User: The target is a DUF6670 family protein from Rhodococcus, possibly one domain of it: MRSAPLPPAAKAPLDHFVYQIVDLDADTQILLSRYAIGDRPFMTTATPCTRSGDETRCRDVDFEMVELSDQSEPTPYGIPMQVPRRTRFLVKDTRGRPWLDFEGIMDTPFTYGLSTGLVTGFAWSAIWRGEEISGRRYFEYIDLRSTR

The starting minibinder is: DRVEAPVRNEDGPFFFLVPRDDDDDPTVDVDVEVDGDVLTVTIDVDDHEVEVDLPGREILSVSTDVQSNPEGLSLVTVIVRADDRNYIIRVLVY

Advisor: Every structure and every effect on binding described here is computed, not measured.

User: What does Y94M do at the binder's C-terminus?

Advisor: Predicted affinity is about the same, so the start remains the working design. Tyr94 rests against target Pro13 and Ile37, and its backbone hydrogen-bonds to target Arg40. In a shifted pose, methionine keeps only Ile37, so the aromatic ring seems dispensable.

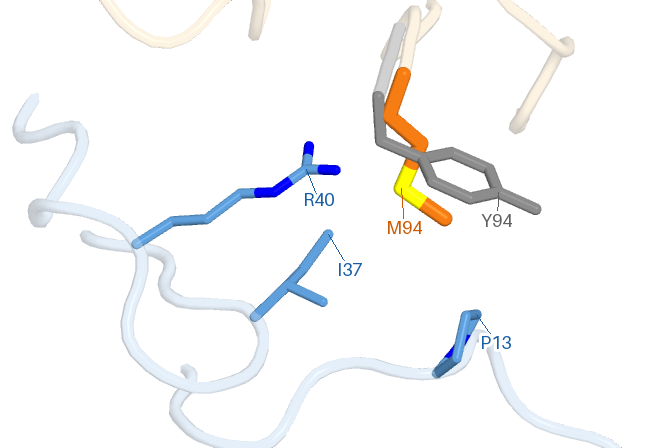
Y94M near target Pro13, Ile37 and Arg40, with the old side chain gray, the new one orange and target residues blue. These views use one predicted model apiece and draw its polar contacts as dashes; the text goes by what most predictions agree on, which may be fewer bonds.

User: How about E10Y and E71A in loops, with I79V in a strand?

Advisor: Predicted affinity falls sharply, and the mutations are dropped. Binder Glu10 has no stable partner, while Glu71 meets target Pro41 and Ile79 meets target Cys49. Shortening those two could cost packing, but the candidate cannot be placed reliably, leaving the cause open.

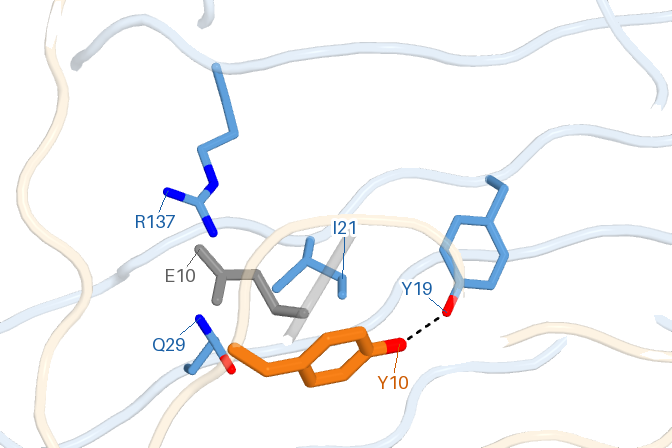
E10Y with target Tyr19, Ile21, Gln29 and Arg137.

User: And the loop mutation D11M?

Advisor: Predicted binding hardly changes, so Asp11 stays. The aspartate grazes target Tyr138, whereas methionine reaches target Ile21 and Leu31. The hydrophobic match looks sensible but brings no clear benefit.

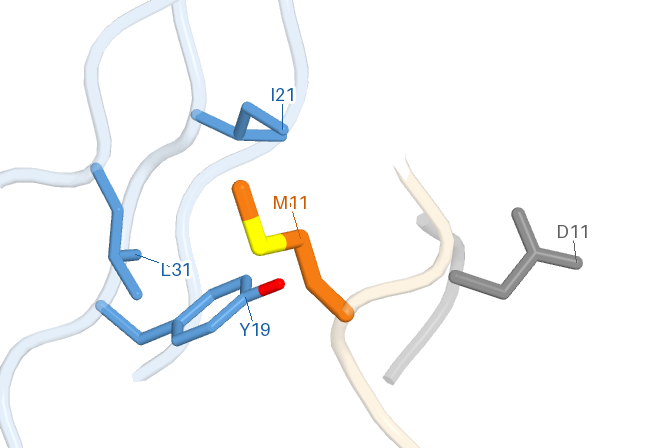
D11M with target Tyr19, Ile21 and Leu31, the old binder overlaid on the new pose.

User: What about G12Q in that loop and L92Q in the last strand?

Advisor: This candidate is expected to be a much weaker binder and is set aside. Binder Gly12 has no lasting contact, and Leu92 brushes target Leu14 and Ile37. No dependable pose emerges. Losing glycine's flexibility or putting an amide beside hydrophobic residues could each be responsible.

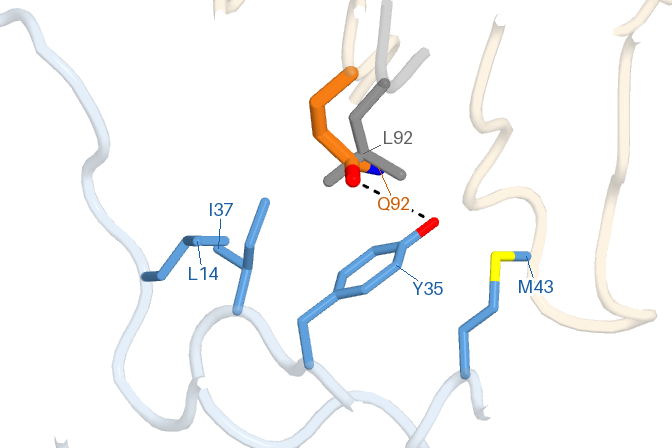
L92Q with target Leu14, Tyr35, Ile37 and Met43.

User: Does V7I, also in a loop, matter?

Advisor: Predicted affinity holds level, and Val7 stays. Valine skims target Leu114, while the larger isoleucine finds no regular partner. The pose moves, with binder Arg90 gaining target Tyr19 but losing its hydrogen bond to target Thr45.

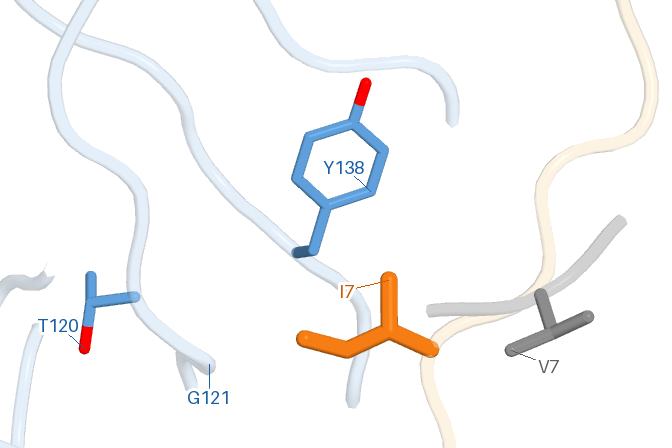
V7I with target Thr120, Gly121 and Tyr138, the old binder overlaid on the new pose.

User: What happens with P6H and E71H in loops, plus S74V in a strand?

Advisor: Predicted affinity rises, and this becomes the working design. Binder position 6 gives up target Tyr138, His71 only lightly touches target Arg40 and Pro41, and Val74 grazes target Met43 as serine did. Elsewhere, binder Pro13 gains target Leu31 and binder Asn69 bonds to the target's Phe42 backbone, while binder Leu75 loses target Tyr35. The benefit may be indirect, and no single mutation can be credited.

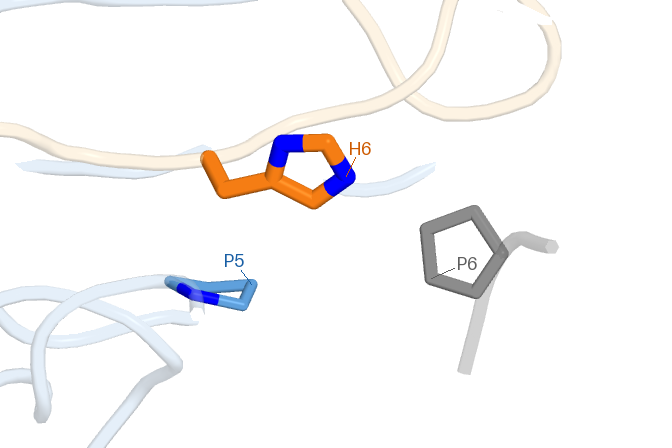
P6H near target Pro5, the old binder overlaid on the new pose.

User: And R85Y, at the start of the last strand?

Advisor: It is predicted to weaken binding greatly, so Arg85 stays. Its backbone hydrogen-bonds to target Arg51, and with tyrosine the complex has no reliable arrangement. A backbone bond does not explain the side-chain preference, though arginine may support the local turn.

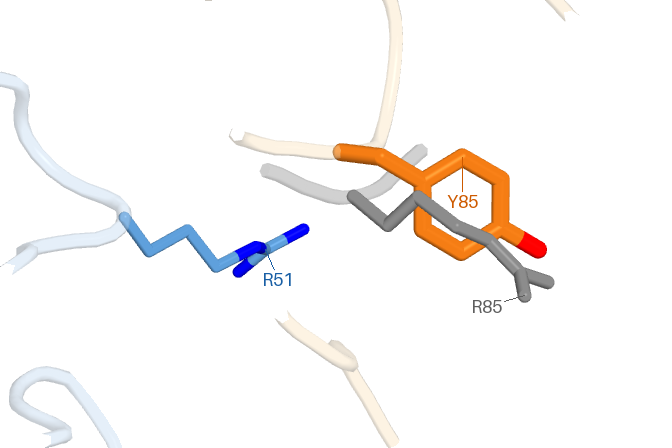
R85Y beside target Arg51.

User: What about R90H, further along that strand?

Advisor: Predicted affinity is higher, and His90 joins the working design. Arginine lies against target Leu31 and hydrogen-bonds to Ser33 and Tyr35. Histidine keeps Leu31, nestles against Tyr35, and bonds to Tyr35 and Thr47. A compact polar ring plausibly suits this mix of hydrophobic and hydroxyl groups. Binder Phe15 also gains target Phe17, binder Leu75 regains target Tyr35, and binder Gln67 bonds to target Thr45.

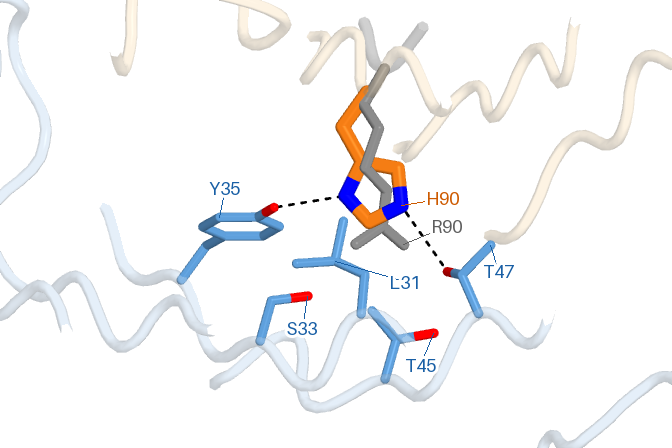
R90H among target Leu31, Ser33, Tyr35, Thr45 and Thr47.

User: How do the strand mutations R81W and R85G fare?

Advisor: Predicted affinity is far lower, and neither is kept. Binder Arg81 bonds to the target's Arg51 backbone and touches Gly53. Tryptophan instead bonds to the Thr50 backbone and leans on Thr50 and Arg51. The pose shifts, and binder positions 82 and 85 lose their backbone bonds to target Arg51, a possible source of the decline.

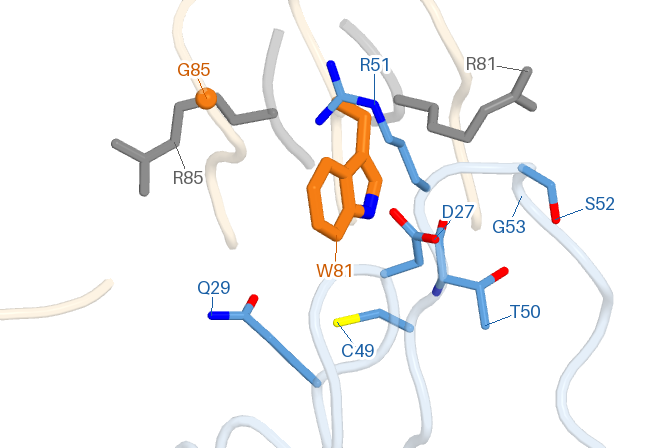
R81W and R85G around target Cys49, Thr50, Arg51 and Gly53.

User: What does H90Q do?

Advisor: Little changes in predicted affinity, and His90 stays. Glutamine retains the hydrogen bond to target Tyr35 but loses the Thr47 bond and the packing with Leu31 and Tyr35. The ring therefore seems optional, and a medium-sized polar side chain may be what counts.

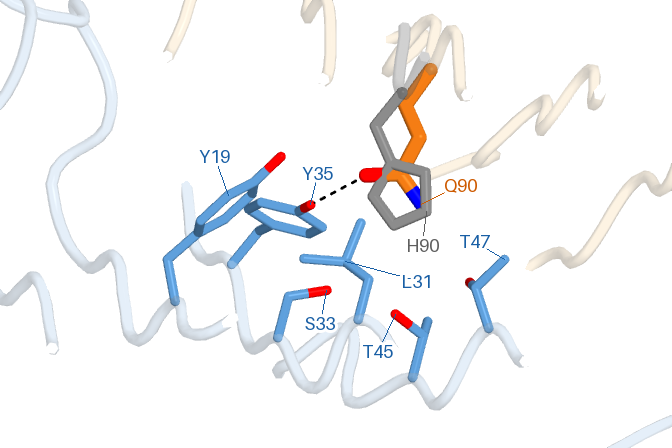
H90Q with target Leu31, Tyr35 and Thr47.

User: And E10D, R85K and L92F together?

Advisor: They are predicted to weaken binding substantially and are discarded. Binder position 10 remains without a partner, and Phe92 adds target Leu14 to leucine's contact with Tyr35. As the pose moves, binder Lys85, Ala82 and Asp83 lose their backbone bonds to target Arg51. Keeping the positive charge at 85 does not preserve that network here, although the other mutations may contribute.

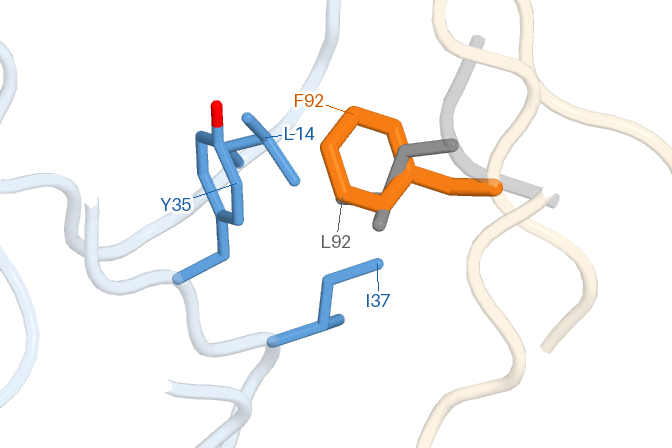
L92F with target Leu14, Tyr35 and Ile37.

User: What about R8K and D11Y in a loop, with N86W in the last strand?

Advisor: Predicted affinity falls, so the working design stands. Binder Lys8 ends up near the like-charged target Arg51, and Tyr11 loses aspartate's faint contact with target Gln29. Trp86 gains target Gln29 but gives up asparagine's hydrogen bonds to target Arg51 and the Thr50 backbone. Binder residues 81 to 83 also lose their bonds to Arg51. Both bulk and repulsion are plausible causes.

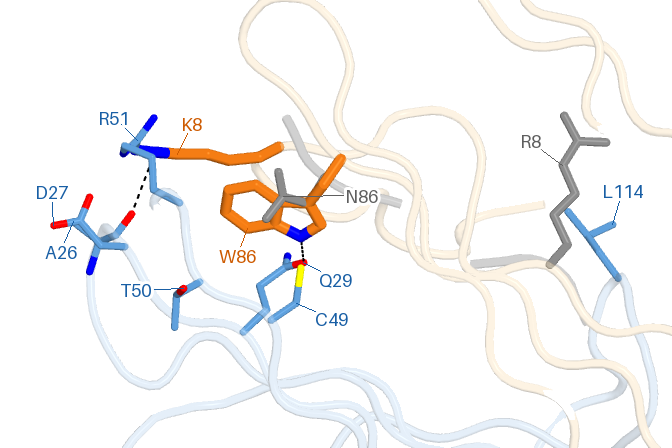
N86W and R8K with target Gln29, Cys49, Thr50, Arg51 and Leu114.

User: How about the loop mutations N9S and P70D?

Advisor: The pair is predicted to strengthen binding and enters the working design. Binder Asn9 and Pro70 only skim target Tyr138 and Pro41, respectively, and neither replacement has a stable contact. However, binder Pro13 gains target Glu140, and binder Gly72 forms a backbone bond to target Arg40. The loops may settle more favorably, through either mutation or both.

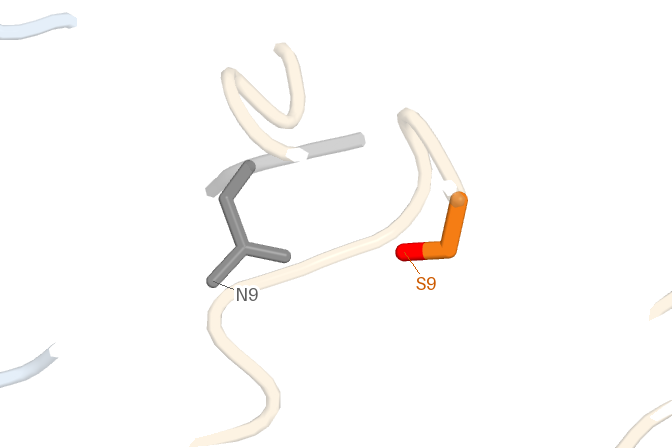
N9S, the old binder overlaid on the new pose, with no target residue near enough to draw.

User: What do E4M and E10N do in the N-terminal loop?

Advisor: Predicted affinity is essentially unchanged, so neither is adopted. Both glutamates lack steady partners, as does Asn10, while Met4 reaches target Thr116. Binder Asp11 gains a salt bridge to target Arg137, perhaps offset by binder Gly72 losing target Arg40 and binder Leu73 losing target Ile37.

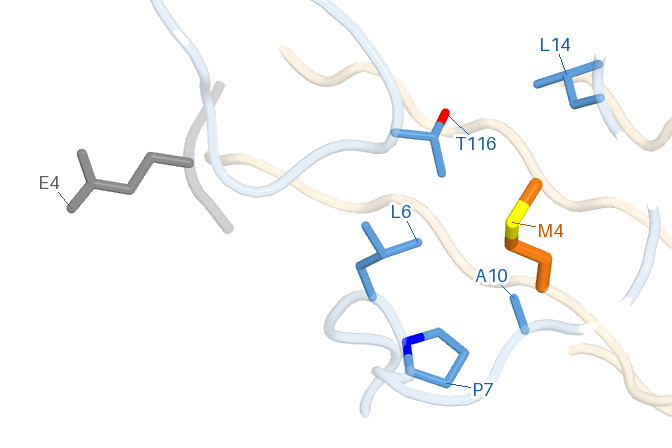
E4M with target Leu6, Pro7, Leu14 and Thr116, the old binder overlaid on the new pose.

User: And R2V, F14I and G72Y, all in loops?

Advisor: A much weaker binder is expected, and the mutations are left out. Binder position 2 stays unengaged, and position 14 keeps its backbone bond to target Tyr19. Tyr72 keeps its own to target Arg40 and adds packing with Arg40 and Pro41. Yet binder Ala82 and Asp83 lose target Arg51, a distant effect that the local contacts do not explain.

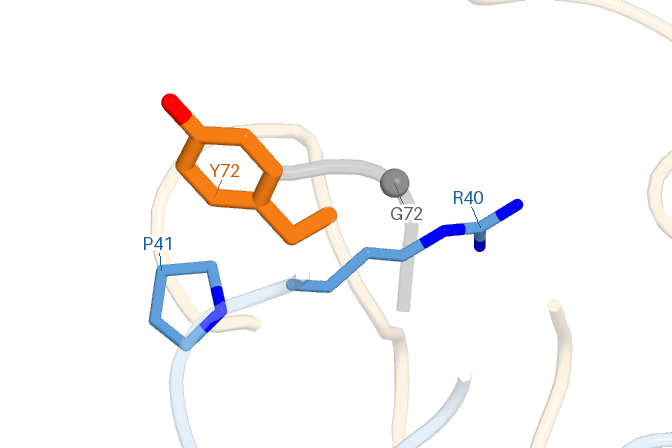
G72Y beside target Arg40 and Pro41.

User: What about P13I in a loop, with Q67I and R81L in strands?

Advisor: Predicted affinity is lower, so these are not carried forward. Binder Ile13 keeps target Tyr19 but trades Ser115 and Glu140 for Ile21 and Leu31. Binder Ile67 keeps target Met43 and adds Arg59. Leucine at 81 cannot make arginine's side-chain bond to the target's Arg51 backbone, and binder Phe14 and Gly72 lose their backbone bonds. The new hydrophobic contacts apparently fail to compensate.

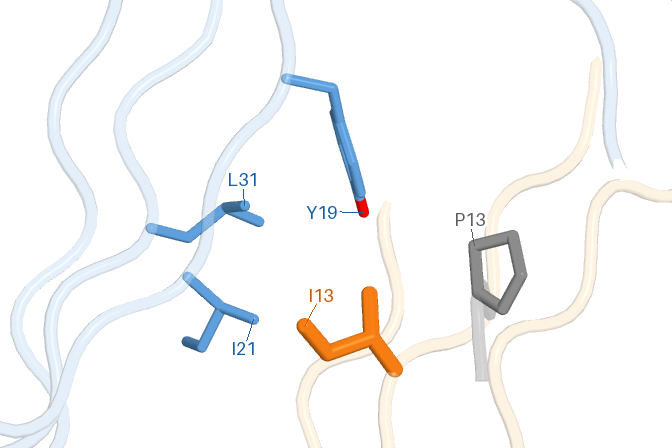
P13I with target Tyr19, Ile21 and Leu31, the old binder overlaid on the new pose.

User: And E4M alone?

Advisor: It leaves predicted affinity about where it was, and Glu4 stays. Methionine touches target Ala12 where glutamate has no regular partner, but this peripheral contact seems to add little.

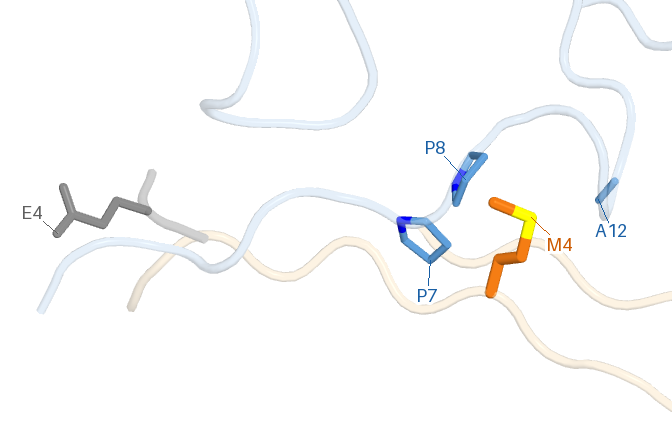
E4M near target Pro7, Pro8 and Ala12, the old binder overlaid on the new pose.

User: Which design comes out best, and what does this target want?

Advisor: The best carries P6H, N9S, P70D, E71H, S74V and R90H, with a confidently modelled interface and far higher predicted affinity than the start. Its sequence is: DRVEAHVRSEDGPFFFLVPRDDDDDPTVDVDVEVDGDVLTVTIDVDDHEVEVDLPGREILSVSTDVQSNDHGLVLVTVIVRADDRNYIIHVLVY

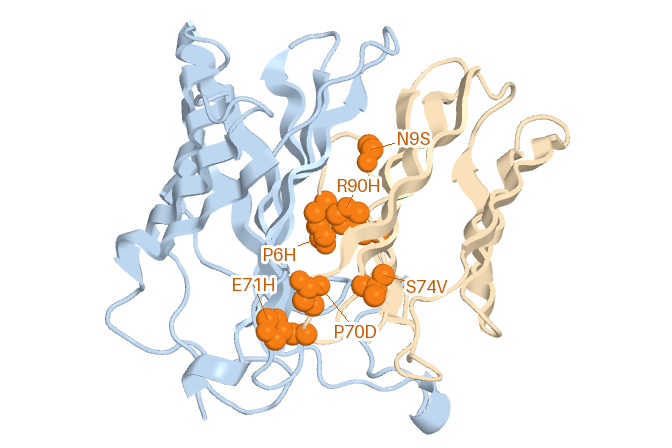
The final complex, target pale blue and binder pale orange, with mutated side chains as orange spheres.

The predictions favor hydrophobic side chains across the target's sheet: binder Phe15, Leu73, Leu75, Ile79, Ile88 and Leu92 together cover target Phe17, Leu31, Tyr35, Ile37, Met43 and Cys49. Within that surface, binder position 90 suits a medium-sized polar residue, histidine or glutamine, bonding to target Tyr35.

At the edge, they favor keeping binder Arg81, Ala82, Asp83, Arg85 and Asn86 hydrogen-bonded to target Arg51, with backbone bonds from binder Phe14 to target Tyr19 and from Gly72 to target Arg40. Binder positions 4, 7, 11 and 94 tolerate the hydrophobic replacements tried singly, without benefit. The changes to avoid are replacing Arg85 and adding packing at the expense of the hydrogen bonds around target Arg51.